The target is the cell shape determination protein CcmA from Candidatus Kuenenbacteria: MGIFTSQNQDEIKPADAKQAKTFIGPLAVVEANITGKEKVVIAGTFSGILKIDGDLFVLESAQASGEFEAVNILIQGAVQGKILATEKIELSASARVTADIETKLISVQSGAVLNGHCQTNIT

The starting design is a 64-residue minibinder: SNKSFDLNIELISPNLQKLKIRYKGETYEFLIDIKNGKFFYIGPGKVSEVKLKTIQEVLEFVLQ

Here is the predicted structure of the unmutated complex.
């Protein structure tokens, strides 16, 4: 019997990434400022500012740098800079992150690499 | 309210991670055996297995 009652009801699912209307493919190199209300998927190289009222997926192939604001953020690849998730950040085992992080909830899988200053509301 | 802390999670080897948390002037260090899913607390002169099973559980324990 474990010492935890781990609940995965709020887990960000990779399958949700497949329906994004903004997709930066694995071979793309993009420098941009992006705003919007829709899901964004980064599989390639991005630098700049991304502020969306929706979910952000940074896939394992991605290298993203800059400033990122979204509702939920799933990170499987490399991210540097500043990250604000108004609800949750989840770092997969493949995630490599050097960033200042602000979010309500942070979940980090074993295997992930992270170095940064964090502000979070763990209750 | 928000909690403010420094978090360093690094791979020492493919199956061994070190987790370092600096919170309210204290430093907490853990080792993670990734293959077996076991967590260890690095204390003064002793490394002890703990019943925590995820990094989220470690954060919840330390950031109280």
């Amino acid at each position: 019997m474990g010492i935890f009652t781990s609940q995965n009801q709020d887990e960000i699912k990779p399958a949700d990434a497949k329906q994004a209307k903004t997709f930066i493919g694995p071979l793309a190199v993009v420098e941009a400022n992006i705003t919007g209300k829709e899901k964004v998927v980064i599989a390639g190289t991005f630098s700049g500012i991304l502020k969306i009222d929706g979910d952000l997926f940074v896939l394992e192939s991605a290298q993203a740098s800059g400033e990122f604001e979204a509702v939920n953020i799933l990170i499987q690849g490399a991210v540097q800079g500043k990250i604000l998730a108004t609800e949750k950040i989840e770092l997969s085992a493949s995630a490599r992150v050097t960033a200042d992080i602000e979010t309500k909830l942070i979940s980090v899988q074993s295997g992930a690499v992270l170095n940064g200053h964090c502000q979070t509301n763990i209750t | 309210s928000n909690k403010s802390f420094d978090l360093n999670i690094e791979l020492i080897s493919p199956n061994l991670q070190k987790l370092k948390i600096r919170y309210k002037g204290e430093t907490y260090e853990f080792l993670i055996d990734i293959k077996n899913g076991k967590f260890f607390y690095i204390g003064p002169g002793k490394v002890s297995e703990v019943k925590l099973k995820t990094i989220q559980e470690v954060l919840e324990f330390v950031l109280q």

The site runs from target I106 to N121, with strands on either side of a loop at G111 and A112, and includes R96 nearby. The binder's first strand pairs with target L114, G116, C118 and T120 through backbone hydrogen bonds. Residues numbered up to 64 are the binder's, and higher numbers are the target's. Every structure and outcome here is a computed prediction, not a laboratory measurement. Each new design is made from, and compared with, the best so far, called the working design.

Q: I9, in the first strand, rests against target V108 and L114 and pairs with the L114 backbone. E26, in the third strand, has no lasting target contact. What does I9L/E26K do?

A: It is predicted to boost binding, and both substitutions enter the working design. L9 keeps the backbone pairing and shifts its side chain to A112, while L7 loses touch with C118. K26 stays off the target, so leucine's fit beside the loop is the likelier cause, though neither substitution is tested alone.

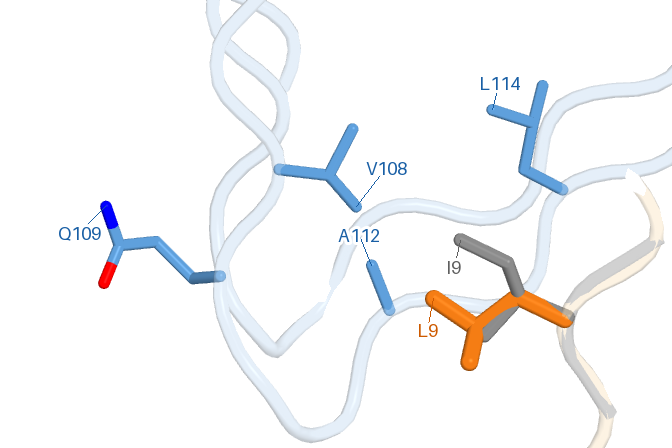
I9L beside target V108, A112 and L114, with the old side chain gray, the new one orange and target residues blue. These views use one predicted model apiece and draw its polar contacts as dashes; the text follows the consensus of the predictions, so the two can differ.

Q: L7 lies against target L114 and pairs with G116, L9 meets A112, and F39, in the fourth strand, grazes S110. How does L7V/L9Y/F39W fare?

A: It scores far below the working design. V7 keeps the same partners, Y9 turns to V108 and L114, and W39 has no stable contact. The backbone pairing survives, so the fault may lie in side-chain fit, perhaps a ring too bulky for position 9.

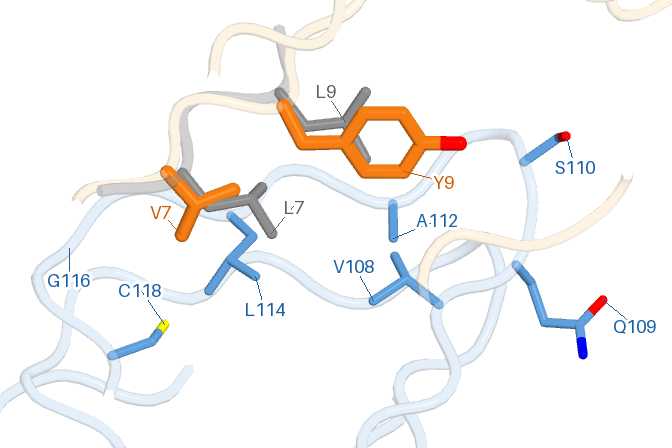
L9Y and L7V near target V108, A112, L114 and G116.

Q: F5 covers target C118 and T120 and makes backbone hydrogen bonds to H117 and C118. Its neighbor D6 bonds to H117, and I32, in the third strand, brushes S110. What follows from F5W/D6L/I32S?

A: The design is computed to be strongly unfavorable. W5 reaches I106 and hydrogen-bonds to T120, L6 lies against G116 and H117, and S32 leaves the target. Neither position 5 nor 6 still bonds to H117, which may outweigh the added contact.

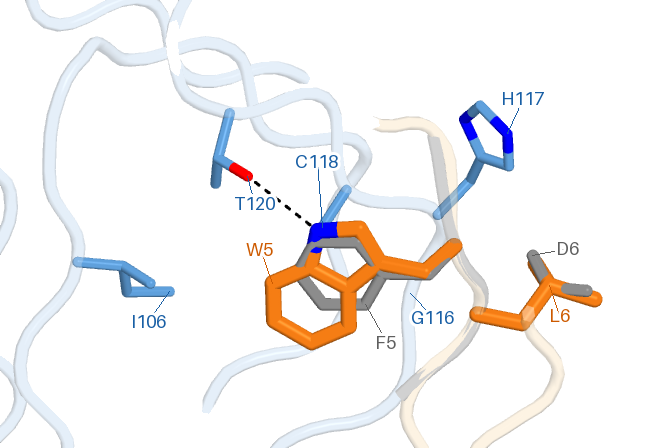
F5W and D6L with target I106, H117, C118 and T120.

Q: L11, in the first strand, sits against target V113, and Q56, in the helix, skims I106 and S107. What is the effect of L11E/Q56E?

A: Predicted binding is about the same, and the working design stays. E56 gains a hydrogen bond to S107, but E11 only grazes R96, and I34 slips off S110. The gains and losses may cancel.

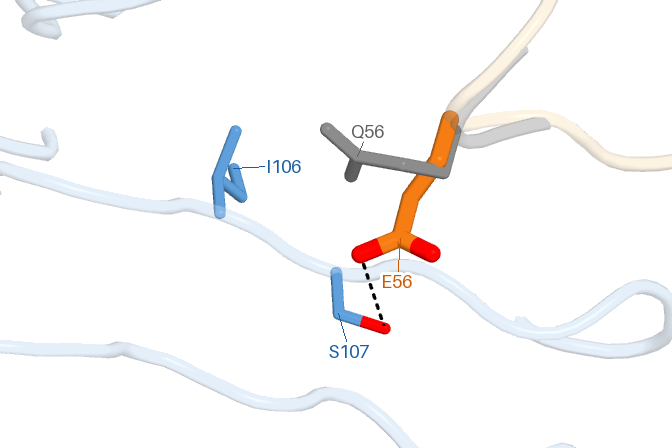
Q56E next to target I106 and S107.

Q: L9 touches target A112, I32 brushes S110, and the loop residue I34 leans on S110. Where does L9F/I32Q/I34S land?

A: It scores far below the working design. F9 trades A112 for V108, Q32 hydrogen-bonds to S110, and S34 loses the target. As with tyrosine, a ring at position 9 misses A112, although the lost nonpolar bulk at 32 and 34 could also matter.

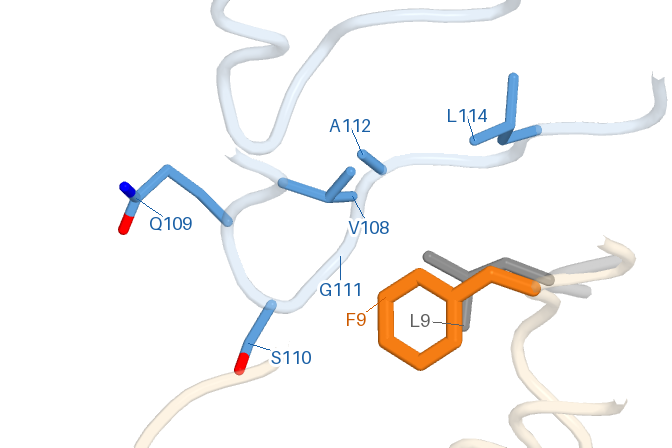
L9F among target V108, A112 and L114.

Q: D6 bonds to target H117, and L11 touches V113. Q17, in the second strand, lies against G111 and hydrogen-bonds to the backbone of G111 and A112. What happens with D6S/L11T/Q17S?

A: It is predicted to diminish binding sharply. All three new side chains make only glancing contact, and F5 loses its bond to H117. Serine is probably too short to replace glutamine's reach to the loop.

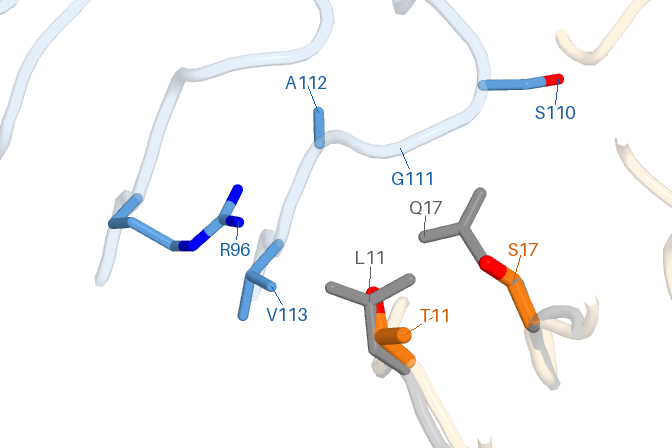
L11T and Q17S near target G111, A112 and V113.

Q: V47, in the fifth strand, and the loop residues V50 and T54 make no persistent target contact. What does V47A/V50I/T54S do?

A: It scores level with the working design and is not kept. The new residues also stay clear of the target, which probably explains why these modest changes matter little.

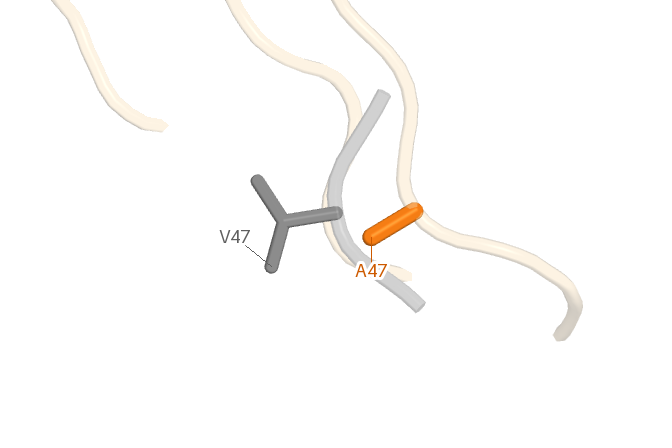
V47A, with no target residue near enough to draw.

Q: F5 covers target C118 and T120, and L11 touches V113. How does F5V/L11Y compare?

A: It is computed to be highly unfavorable. The binder cannot be placed reliably, so there are no new contacts to read. Valine may cover too little of the surface under the phenylalanine ring, but Y11 could share the blame.

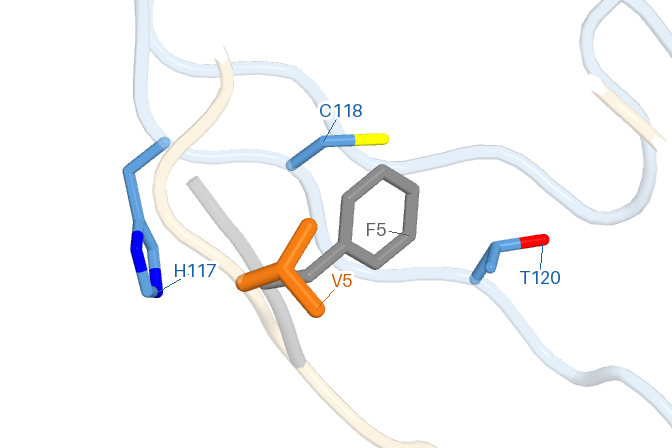
F5V by target H117, C118 and T120.

Q: S1, at the binder's tip, grazes target T120, N121 and I122, while Q17 bonds to the G111 and A112 backbone. What comes of S1T/Q17I?

A: Predicted binding is greatly diminished, and the binder's position is uncertain. An isoleucine side chain cannot make hydrogen bonds, so losing the hold on the loop is a plausible cause, though T1 is not ruled out.

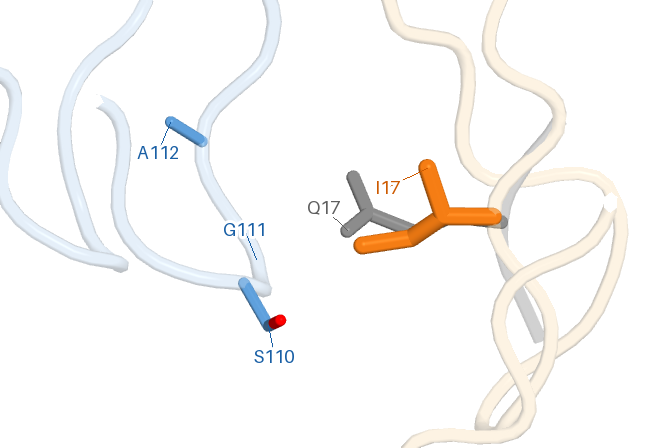
Q17I beside target S110, G111 and A112.

Q: K3 pairs with the backbone of target T120, and S4 hydrogen-bonds to H117. What does K3E/S4P do to this end of the first strand?

A: The design scores below the working design. E3 loses the pairing and only brushes Q119, while P4 rests on H117 without bonding. N2 gains a backbone bond to Q119, but F5 loses its bond to H117. Proline lacks a backbone NH and suits strands poorly, so it probably distorts this end.

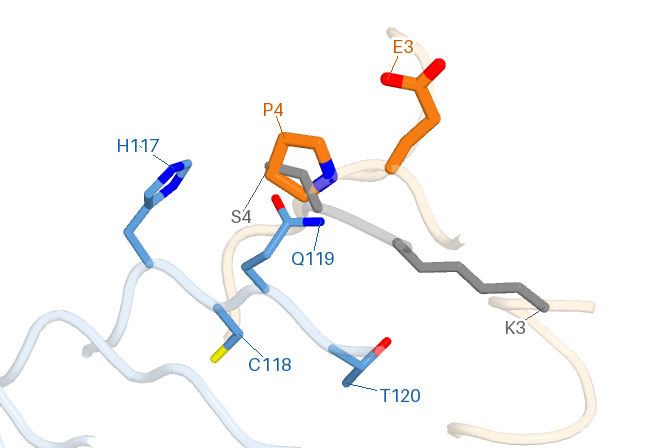
S4P and K3E along target H117 to T120.

Q: K3 pairs with target T120, L9 meets A112, and Q17 bonds to G111 and A112. How does K3R/L9K/Q17E turn out?

A: It is predicted to diminish binding greatly. R3 keeps the pairing, and K9 adds bonds to the Q109 and A112 backbone. E17 bonds to G111 but not A112, while S4 and L11 lose their contacts with H117 and V113. The new bonds may not repay the cost of placing charges against this uncharged loop.

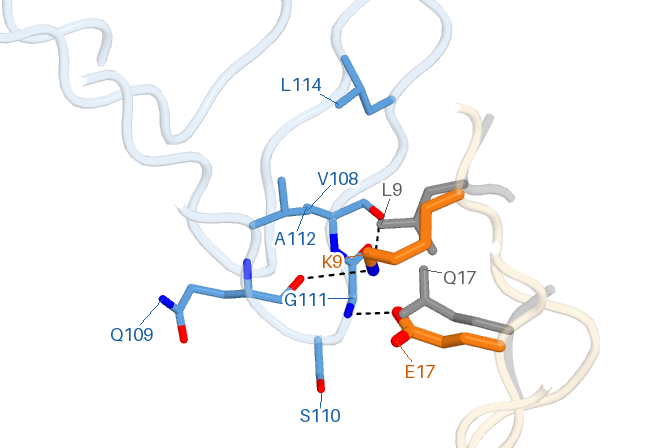
L9K and Q17E around target V108 to A112 and L114.

Q: K3 pairs with target T120, F5 covers C118 and T120, and Q17 holds G111 and A112. What about K3E/F5L/Q17E?

A: It scores far below the working design. The strand's backbone bonds persist, but L5 no longer reaches T120, and E17 again misses A112. Either loss could matter: leucine is smaller than phenylalanine, and glutamate lacks glutamine's side-chain hydrogen-bond donor.

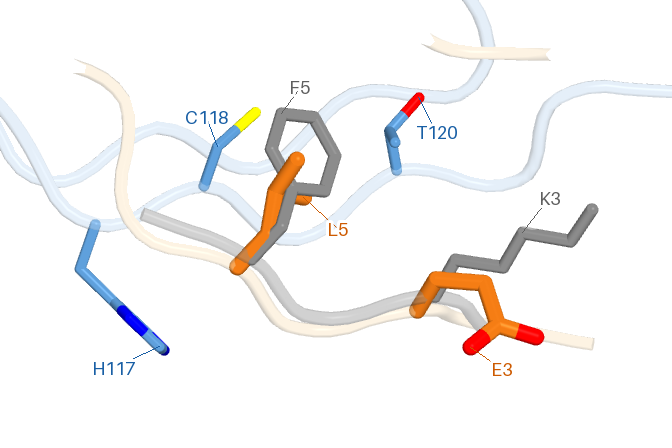
F5L and K3E with target H117, C118 and T120.

Q: L7 lies against target L114, L11 touches V113, and Q56 skims I106 and S107. What is the result of L7R/L11I/Q56R?

A: The combination is computed to be very unfavorable, and no dependable binding arrangement emerges. A charged arginine facing nonpolar L114 is a reasonable suspect, but the three effects cannot be separated.

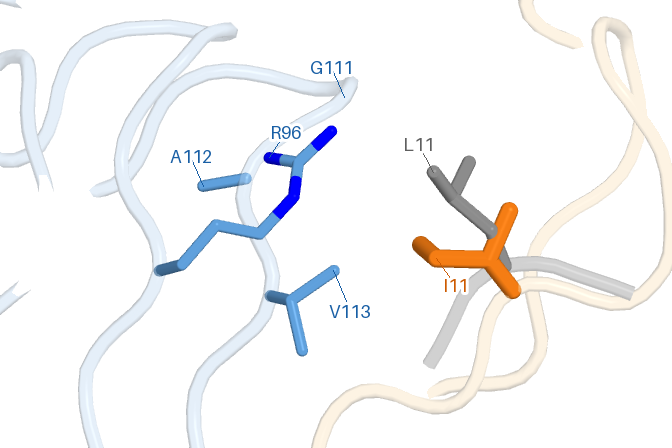
L11I, overlaid on the earlier design's pose, near target R96, G111, A112 and V113.

Q: S1 grazes target T120, N121 and I122, and I55, in the helix, rests on V108. How does S1R/I55L do?

A: It scores far below the working design. R1 still brushes the target and L55 still meets V108, so the contacts do not explain the drop.

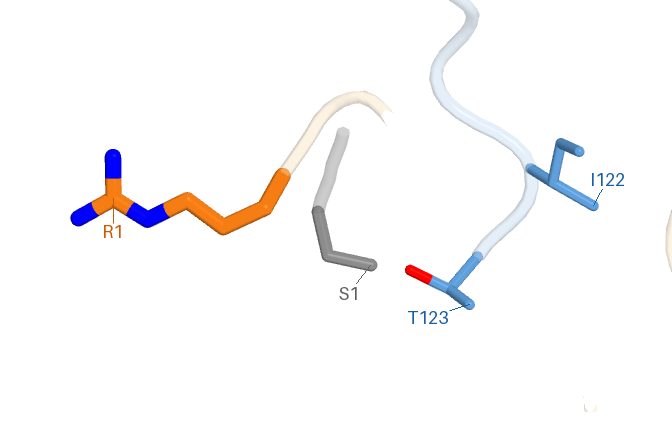
S1R near target I122 and T123.

Q: L11 touches target V113, and V50 has no lasting contact. What does L11E/V50I bring?

A: Predicted binding is essentially unchanged, so neither substitution is kept. E11 forms a salt bridge with R96 and still touches V113, I50 stays away, and I34 slips off S110. An exposed salt bridge often gains little because water competes for both charges, which may apply here.

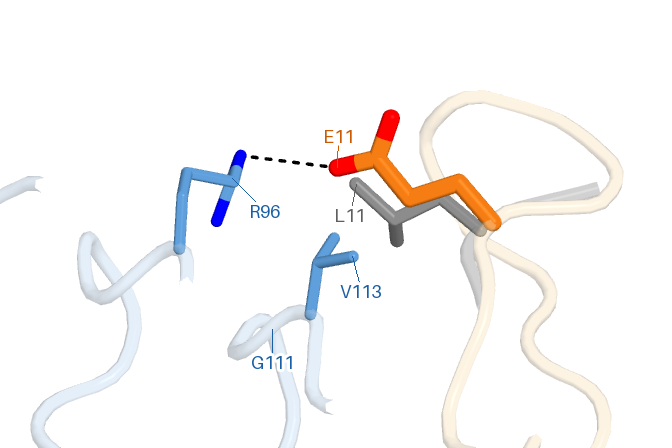
L11E with target R96, G111 and V113.

Q: E10, in the first strand, has no regular target contact, I34 leans on target S110, and Q56 skims I106 and S107. What is the outcome of E10R/I34L/Q56D?

A: It scores above the working design, and all three substitutions are carried forward. R10 stays off the target and L34 keeps S110. D56 settles against S107 and hydrogen-bonds to it and to the V108 backbone, a bond glutamate did not make. The shorter acid may anchor the helix better, though its share of the gain is not isolated.

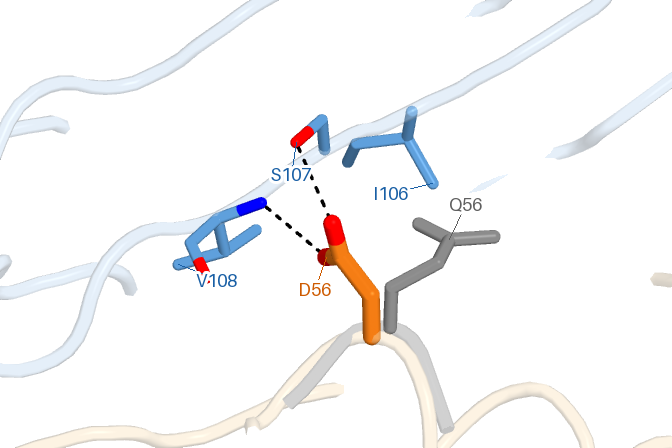
Q56D against target I106, S107 and V108.

Q: K3 pairs with target T120, L9 meets A112, and I55 rests on V108. Where does K3E/L9N/I55V fall?

A: It is predicted to diminish binding substantially. E3 keeps the pairing, N9 adds hydrogen bonds along the A112 to N115 stretch, and V55 touches V108 and S110. Polar bonds may be a poor exchange for nonpolar bulk at positions 9 and 55.

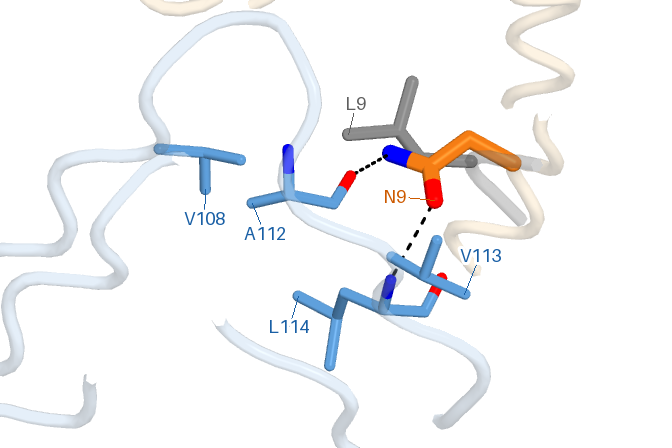
L9N beside target V108, A112, V113 and L114.

Q: S1 grazes target T120 and N121, and I55 rests on V108. What does S1Q/I55F do?

A: It is computed to be strongly unfavorable. Q1 brushes T120 and I122, and F55 stays on V108, so the contacts offer no clear reason. Position 55 may need isoleucine's particular shape, but every replacement there comes with other substitutions.

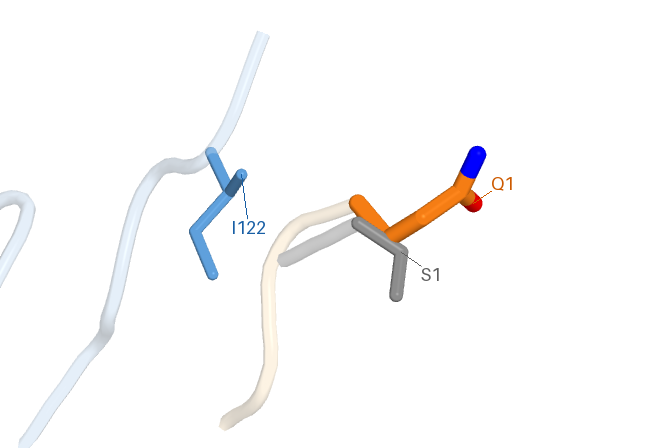
S1Q near target I122.

The best design overall carries I9L/E10R/E26K/I34L/Q56D and scores far above the start, with a confidently predicted interface: SNKSFDLNLRLISPNLQKLKIRYKGKTYEFLIDLKNGKFFYIGPGKVSEVKLKTIDEVLEFVLQ

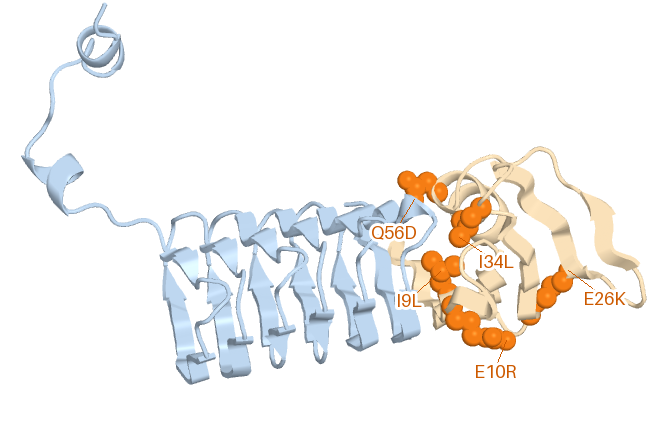
The whole final complex, with the target pale blue, the binder pale orange and side chains that differ from the start as orange spheres.

The predictions favor a binder that extends the target's sheet, with positions 3, 5, 7 and 9 pairing to T120, C118, G116 and L114. Along that strand they favor phenylalanine at 5 over C118 and T120, and leucines at 7 and 9 against L114 and A112. The polar residues between them supply hydrogen bonds, S4 and D6 to H117 and N8 to N115.

Around the target's loop, the favored arrangement has glutamine at 17 bonding to the G111 and A112 backbone, and leucine at 34 against S110. From the helix, it has isoleucine at 55 on V108 and aspartate at 56 bonding to S107 and V108. Position 11 accepts leucine or glutamate, and 47, 50 and 54 tolerate the modest changes tried.

The predictions disfavor proline in the pairing strand, aromatic or polar side chains at 9, arginine at 7, and the replacements tried for F5, Q17, I55 and, less explicably, S1. These preferences are inferred from grouped substitutions. Across them, extra hydrogen bonds or a salt bridge are not enough to boost predicted binding, and the favored designs keep the strand pairing, the nonpolar fit and the hold on the loop together.